# Design review: an antibody Fv against a Micromonospora NIPSNAP family protein

Target, a NIPSNAP family containing protein from Micromonospora: MRTVQIRTYSVRKGRLDEWVQAWRTLVVPLRREFGFEVHGSWVDRERDAHVWVISYDGDQSFEEANAAYWASPQRKQLGLDPGEFLVGEEVRTVEQVL

Starting Fv, with heavy (HC) and light (LC) chains each numbered sequentially: VH: EVQLVQSGAEVKKPGASVKVSCKASGYTFTSFYMHWVRQAPGQGLEWIGYINPKRGETTYRRKFQGRVTMTADTSTSTVYMELSSLRSEDTAVYYCARDPEGTFYRSLAYWGQGTLVTVSS VL: DVQVTQSPSSLSASVGDRVTITCRSSQSTLKPDFPYYVSWYLHKPGKAPQLLIYENSERASGVPDRFSGSGSGTDFTLTISSLQPEDFATYYCQQANPFGSTFGQGTKVEIK

In silico complex, binder last:
């Protein structure tokens, strides 16, 4: 079953461009390697927010695949600490209608 | 070899501020986040927040937002925590603690000896 | 904010007993991107807390094999396979992600 999530990150003031570059360069390729699809990404510069859409449609649940990604040596080796850039997250599980 | 040495006990009146220091040695000060945790008499551990000493950026538990300020002095390898508008319920032992290298999930492997802050009339 | 509850709040045991402490959080309904990880601490009066387990199940340096951590999601367990005299203490779990941390209320392990 395909699970789709909208993820909104609140980014520390002045760090938005640096975060998006790191996310685009490091996170997106690794997510794809782990079988996730990345559907789009946006920024709201007035609110220092980064929004993106991710899905998974494999044999595992989204939760199991996400746990495997976070536990992987490859994710740990990125050297990317989300807490350096982000102050919060909001995740919404959604159904695609278009 | 990692050592975190905190300033001595403080006695304060309600409405005052307290500033507790935590001097680090035995590691690269700017490479690890420093946390503050307190324990009031008869209570459990309560996390207050952390500071990234390299950049000075902080994250505080919502309960303390607006009353706590953490700073770092890289020249002395010292972190400070200041708590303002003190109340009697702020009486506690305050600990600094460092997370282990290579993790960002905020486990606390090294702790200071604790600083008793007493707030009384 | 995540709420973290330990069970039991206290227990009495004899040397050699197997002890199990649980740590549960309210986070399960949010399904966050960044996972929460659990650490376990031993705390004795007059001393700083001592890290026992990090990243759910990894023993900290110097921690004996009798301590183990397990669990996932919102439910985590510390097990002491054979309680020793030095293990009578208060134990805390901590659930944390990059943005913050919450300790459980503690479990006091007393000699029977």
């Amino acid at each position: 079953m395909r699970t789709v999530q909208i993820r909104t990150y609140s980014v520390r003031k002045g760090r938005l461009d640096e975060w998006v570059q790191a996310w685009r360069t490091l996170v997106v390729p690794l997510r794809r390697e782990f079988g996730f699809e990345v559907h789009g990404s946006w920024v709201d510069r007035e609110r220092d927010a980064h929004v993106w859409v991710i899905s998974y449609d494999g044999d595992q649940s989204f939760e199991e695949a996400n746990a495997a990604y976070w536990a992987s040596p490859q994710r740990k080796q990125l050297g990317l600490d989300p807490g350096e850039f982000l102050v919060g997250e909001e995740v919404r599980t959604v159904e695609q209608v278009l | 070899e990692v050592q975190l040495v905190q300033s001595g006990a403080e006695v304060k009146k309600p409405g005052a501020s307290v500033k507790v220091s935590c001097k680090a040695s035995g590691y690269t000060f700017t490479s690890f986040y420093m946390h503050w945790v307190r324990q009031a008499p008869g209570q459990g551990l309560e996390w207050i927040g952390y500071i990234n000493p390299k950049r000075g950026e902080t994250t505080y538990r919502r309960k303390f937002q607006g009353r706590v300020t953490m700073t770092a002095d890289t020249s002395t390898s010292t972190v400070y925590m200041e708590l303002s508008s003190l109340r009697s319920e702020d009486t506690a032992v305050y600990y600094c603690a460092r997370d282990p290298e290579g993790t960002f999930y905020r486990s606390l492997a090294y702790w200071g000896q604790g600083t008793l802050v007493t707030v009384s009339s | 904010d995540v709420q973290v509850t330990q069970s039991p709040s206290s227990l009495s045991a004899s040397v050699g007993d197997r002890v199990t402490i649980t740590c549960r959080s309210s986070q399960s309904t949010l399904k966050p991107d960044f996972p929460y990880y659990v650490s376990w601490y031993l705390h004795k009066p007059g001393k700083a807390p001592q890290l026992l387990i990090y990243e759910n199940s990894e023993r900290a340096s110097g921690v004996p094999d009798r301590f183990s951590g397990s669990g996932s999601g919102t439910d985590f367990t510390l097990t002491i396979s054979s309680l020793q005299p030095e293990d009578f203490a208060t134990y805390y779990c901590q659930q944390a992600n990059p943005f913050g941390s919450t300790f459980g209320q503690g479990t006091k392990v007393e000699i029977k």

All structures and binding changes here come from computational prediction, and none is measured.

## The R12 contact and the loop around P82

The first variant is HC T59W, at a CDR-H2 threonine that hydrogen-bonds to target R12. Against the baseline, meaning the best design so far and here the starting Fv, it loses on predicted affinity. The tryptophan gives up the hydrogen bond and only grazes target V87. Elsewhere, LC K31 loses its salt bridge to target E63, and LC D33 its backbone hydrogen bond to target E89. Bulk seems a poor exchange for a small polar partner to R12.

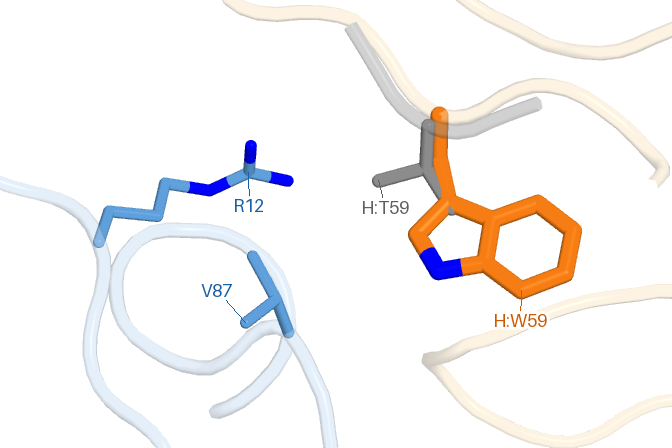
HC T59W with target R12 and V87, showing the old side chain in gray, the new one in orange and target residues in blue. These views use one predicted model apiece and draw its polar contacts as dashes; the text goes by what most predictions agree on, which may be fewer bonds.

LC P98T replaces a CDR-L3 proline that rests against target P82. Computed affinity stands about level with that of the baseline, which stays unchanged. The threonine hydrogen-bonds to the backbone of target G83, while LC E55 loses its salt bridge to target K76. The gains and losses may roughly cancel.

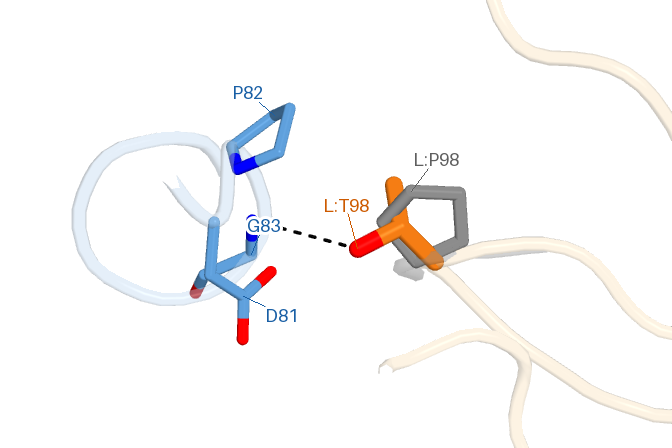
LC P98T beside target D81, P82 and G83.

HC F104L alters a CDR-H3 phenylalanine lying against target W70 and D81. According to the prediction, it makes the Fv no better or worse at holding the target, and it is not carried forward. Leucine keeps the W70 contact, although the D81 contact goes, as does that between LC P98 and target P82. A smaller hydrophobic side chain appears adequate in this setting.

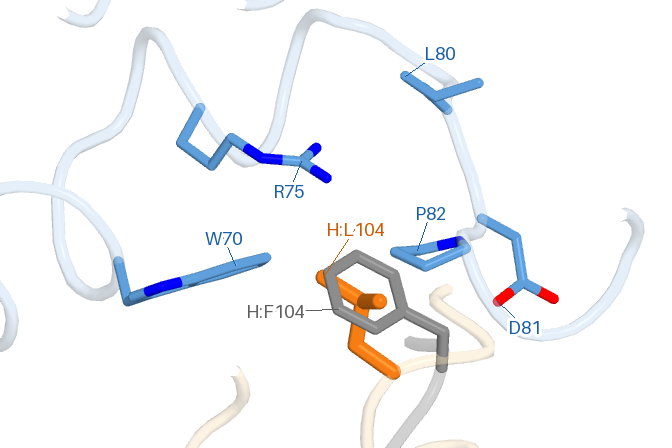
HC F104L among target W70, R75, L80, D81 and P82.

HC T59Y/LC E55R changes both the threonine bonded to target R12 and the CDR-L2 glutamate paired with target K76. In the model, this variant engages the target less strongly than the baseline does. The tyrosine meets target V87 in place of R12, and the arginine puts a positive charge near K76. LC K31, D33 and P98 also lose interactions. Each replacement removes a polar pairing, so either could be responsible.

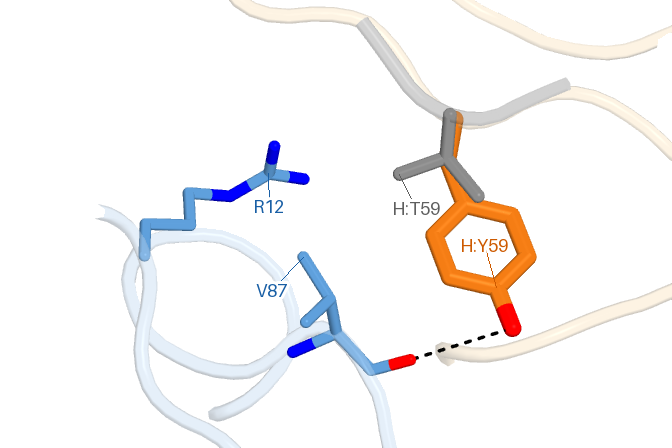
HC T59Y with target R12 and V87.

## The surface around W70

LC F34E replaces a CDR-L1 ring nestled among target Y9, W70, P82, L86 and E89, at a position that also forms a backbone hydrogen bond to E89. The variant is predicted to behave as a compromised binder. Glutamate retains the packing with only W70 and P82, and brings its charge near that of E89. The LC K31 salt bridge and the LC D33 backbone bond to E89 disappear too. This largely hydrophobic pocket, with an acid at its edge, probably suits a carboxylate poorly.

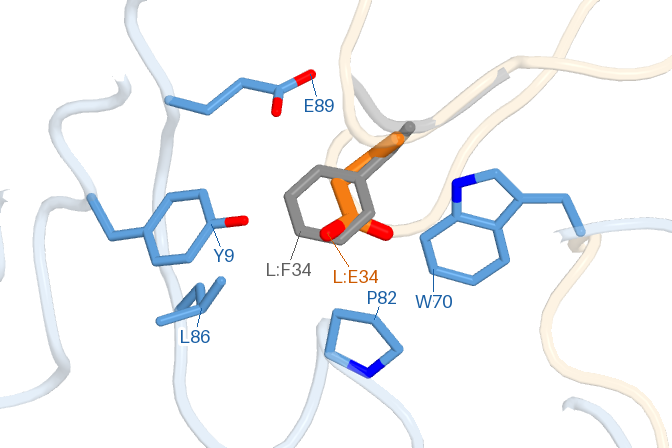
LC F34E among target Y9, W70, P82, L86 and E89.

HC Y105F removes the hydroxyl from a CDR-H3 tyrosine that only brushes target W70. Against the baseline, it wins on predicted affinity and is carried forward. The phenylalanine settles against W70, while LC F99 shifts a contact from target E89 to G83. Without a hydroxyl that needs water or a bonding partner, the ring can plausibly sit closer to the indole.

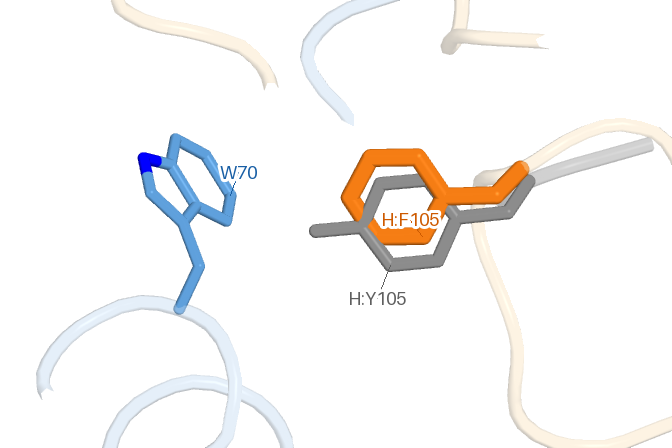
HC Y105F next to target W70.

On this new baseline, LC F34Y adds a hydroxyl to the ring surrounded by target Y9, W70, P82, L86 and E89. Modelled affinity falls far below that of the baseline. Tyrosine touches the same residues but lacks the backbone hydrogen bond to E89, and LC F99 moves back from target G83 to E89. These small shifts hardly explain so large a loss. The cost may lie in burying a polar group, which would also fit the glutamate result.

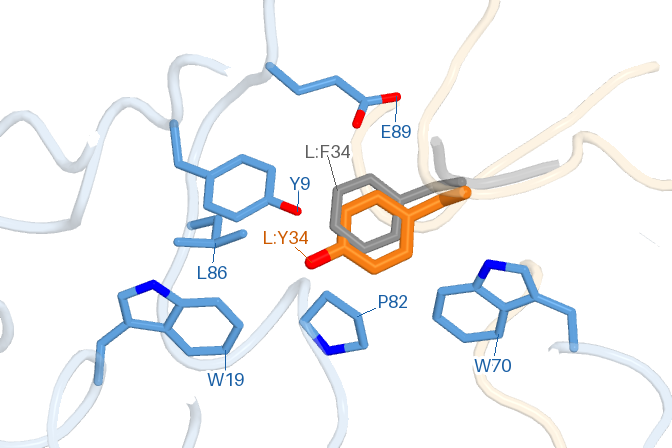
LC F34Y among target Y9, W19, W70, P82, L86 and E89.

## The stretch from L80 to E89

HC F104K puts lysine in place of a ring that, in the current baseline, lies along target L80, D81 and P82. The prediction is that the Fv becomes much worse at holding the target. Lysine finds no lasting partner. Hydrogen bonds from HC Y33 to the backbone of target E84 and from LC F34 to target E89 are also lost. Since leucine is tolerated in the starting Fv, the position seems to need hydrophobic character more than aromaticity.

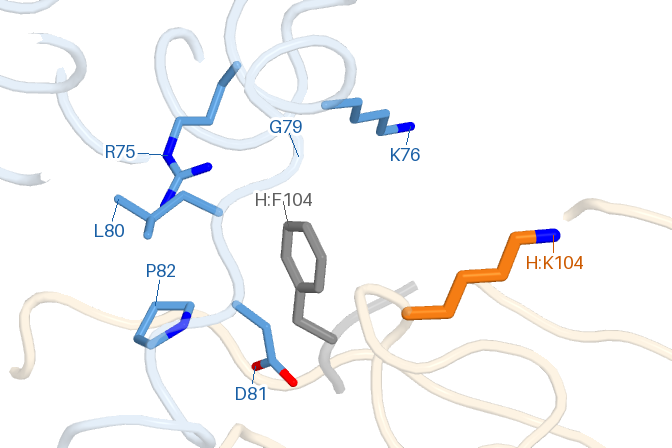
HC F104K with target R75, K76 and G79 through P82.

LC F99T replaces a CDR-L3 phenylalanine spanning target G83, L86, V87 and G88. This variant is expected to engage the target far less strongly than the baseline does. Threonine reaches only L86. LC P32 gains a backbone hydrogen bond to target N66, while LC F34 loses its own to E89. Glycines leave the target's backbone open to a covering side chain, and threonine is probably too short and polar to provide that cover.

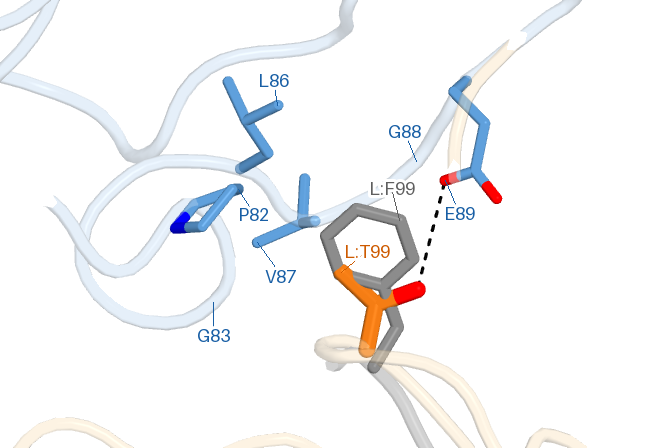
LC F99T beside target P82, G83 and L86 through E89.

## R15, E84 and the neighbouring surface

HC R55D/F104Y changes a CDR-H2 arginine that lies against target R15 despite their shared charge, along with the ring on target L80, D81 and P82. In the model it behaves as a severely compromised binder. The aspartate forms a salt bridge with R15 but sits near the acidic target E84, and HC E57 switches its salt bridge from target R15 to R12. The tyrosine keeps the ring's contacts and adds a hydrogen bond to the backbone of target K76. Repulsion or the cost of burying polar groups may outweigh the new bonds, but neither replacement is tested alone.

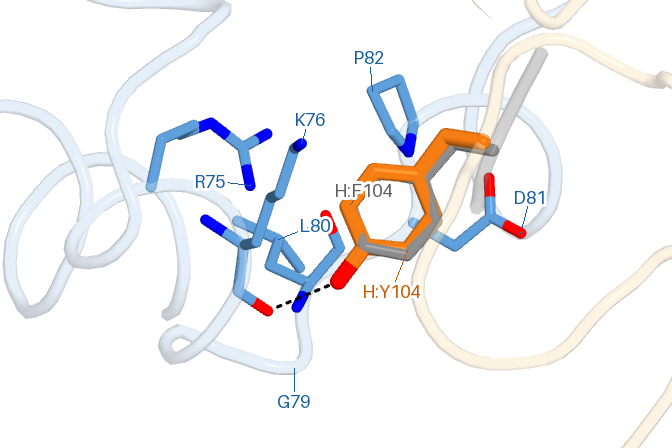
HC F104Y with target R75, K76 and G79 through P82.

HC R55Y/G102D again replaces the arginine against target R15, this time with a change at a CDR-H3 glycine that has no persistent target partner. Against the baseline, the variant loses heavily on computed affinity. Tyrosine stays against R15, the aspartate finds no partner either, and HC F105 comes away from target W70. Replacing glycine could alter the loop's shape, though this pair cannot separate that effect from the loss of arginine.

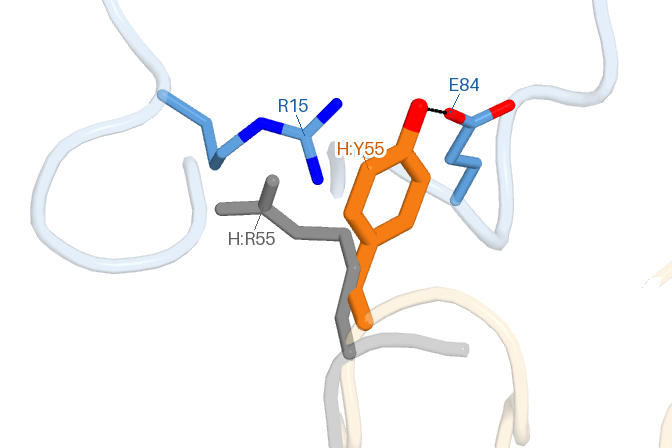
HC R55Y with target R15 and E84.

HC P100I/LC F99L combines a change at a CDR-H3 proline that makes no regular target contact with one at the ring covering target G83, L86, V87 and G88. Predicted affinity stands above that of the baseline, and both replacements are carried forward. Leucine touches target L86, G88 and E89, while isoleucine, like the proline, has no settled contact. Leucine may supply hydrophobic reach that threonine lacks, and isoleucine may act through loop shape, but neither can be credited alone.

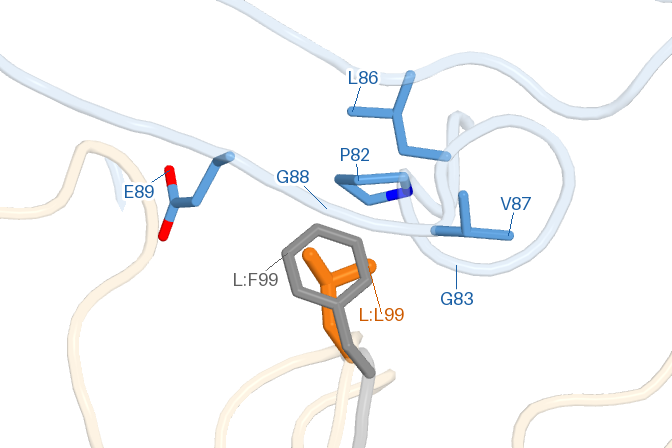
LC F99L beside target P82, G83 and L86 through E89.

HC Y33F alters the CDR-H1 tyrosine that hydrogen-bonds to the backbone of target E84. According to the prediction, it makes the Fv better at holding the target, and it joins the baseline. The ring now lies against target D81, G83 and E84, and HC Y50 gains hydrogen bonds to target R12 and the G83 backbone. Closer packing and the bonds from HC Y50 apparently more than repay the lost hydrogen bond.

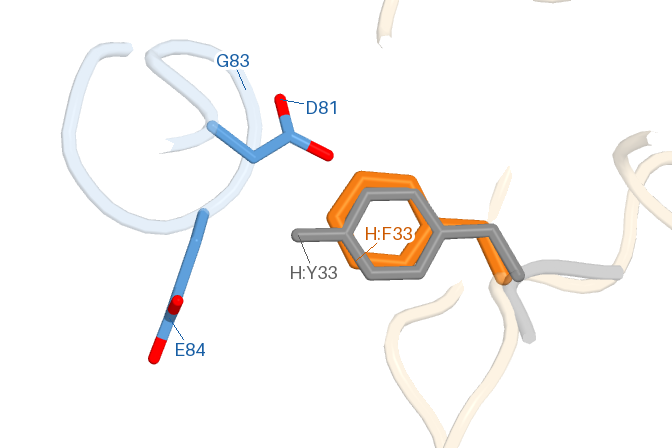
HC Y33F with target D81, G83 and E84.

HC R55Y, now on its own, replaces the arginine alongside target R15. The modelled variant engages the target far less strongly than the baseline does. Tyrosine still touches R15, while HC F33 loses contact with target D81 and LC L99 gains one with E89. The contacts do not account for the size of the drop. Still, this replacement is costly even without HC G102D, so the pairing of positive charges is evidently no simple defect. Arginines can stack their flat guanidinium groups, which might contribute here.

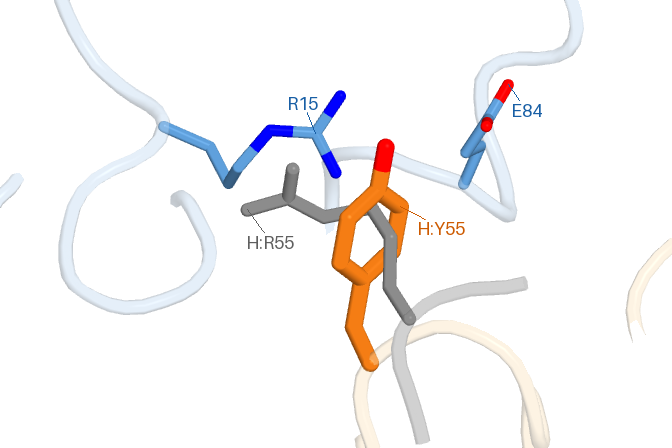
HC R55Y near target R15 and E84.

HC N52K/R106H changes a CDR-H2 asparagine in marginal contact with target E84 and a CDR-H3 arginine salt-bridged to target D81. The variant is predicted to behave as a weaker binder than the baseline. Lysine forms a salt bridge with E84, and HC R55 gains one with target E18, but histidine has no stable partner. HC F33 also leaves D81, and HC Y50 loses its hydrogen bonds. The new charge pairs seem not to compensate for the disrupted network, although each replacement's share is unknown.

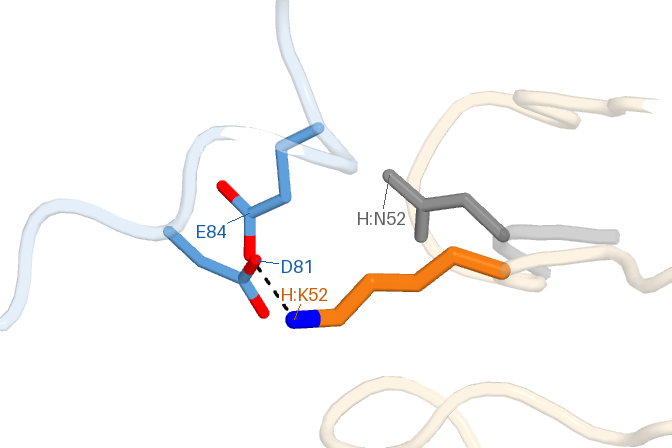
HC N52K with target D81 and E84.

## The edge at E89 and V91

LC P32Q replaces a CDR-L1 proline that skims target E89 and V91. Against the baseline, it roughly ties on predicted affinity and is not carried forward. Glutamine makes similarly faint contact with those residues and target N66. LC L30 gains contact with target E63, while LC D33 loses its backbone bond to E89. The position appears too lightly engaged for this exchange to matter.

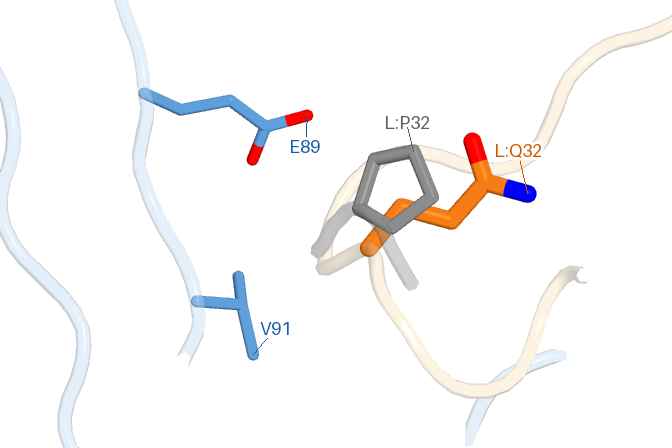
LC P32Q near target E89 and V91.

## The interface as a whole

The best design carries HC Y33F/P100I/Y105F and LC F99L. Its predicted binding is far better than that of the starting Fv, and its interface is modelled with confidence.

Its sequence is: VH: EVQLVQSGAEVKKPGASVKVSCKASGYTFTSFFMHWVRQAPGQGLEWIGYINPKRGETTYRRKFQGRVTMTADTSTSTVYMELSSLRSEDTAVYYCARDIEGTFFRSLAYWGQGTLVTVSS VL: DVQVTQSPSSLSASVGDRVTITCRSSQSTLKPDFPYYVSWYLHKPGKAPQLLIYENSERASGVPDRFSGSGSGTDFTLTISSLQPEDFATYYCQQANPLGSTFGQGTKVEIK

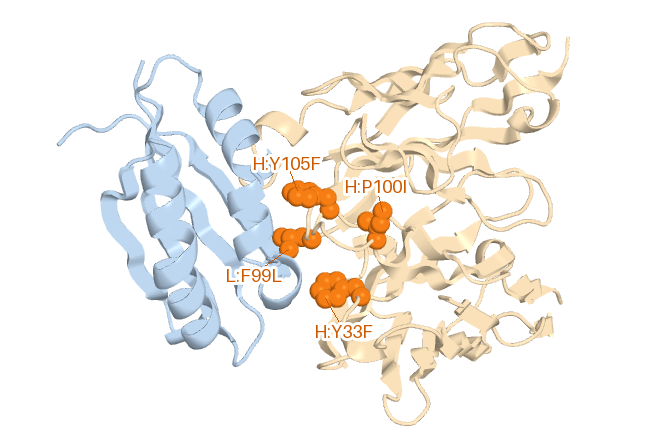
The whole final complex, with the target in pale blue, the Fv in pale orange and the side chains that differ from the start as orange spheres.

The predictions favor hydrophobic cover over target W70 and the stretch from L80 to E89. That means phenylalanine at LC 34, HC 33 and HC 105, where it outranks tyrosine in each case. HC 104 takes phenylalanine or, in the starting Fv, leucine. LC 99 suits a sizeable nonpolar side chain, with leucine supported only alongside HC P100I.

Around this core, the favored design keeps HC Y50 and T59 bonded to target R12, HC R55 and E57 at target R15, HC R106 paired with target D81, and LC E55 with target K76. LC D33 forms salt bridges with target R7 and R31, though no variant tests it. The predictions argue against polar or charged replacements in the hydrophobic core, large aromatics at HC 59, and exchanging HC R55 merely because it sits beside another arginine.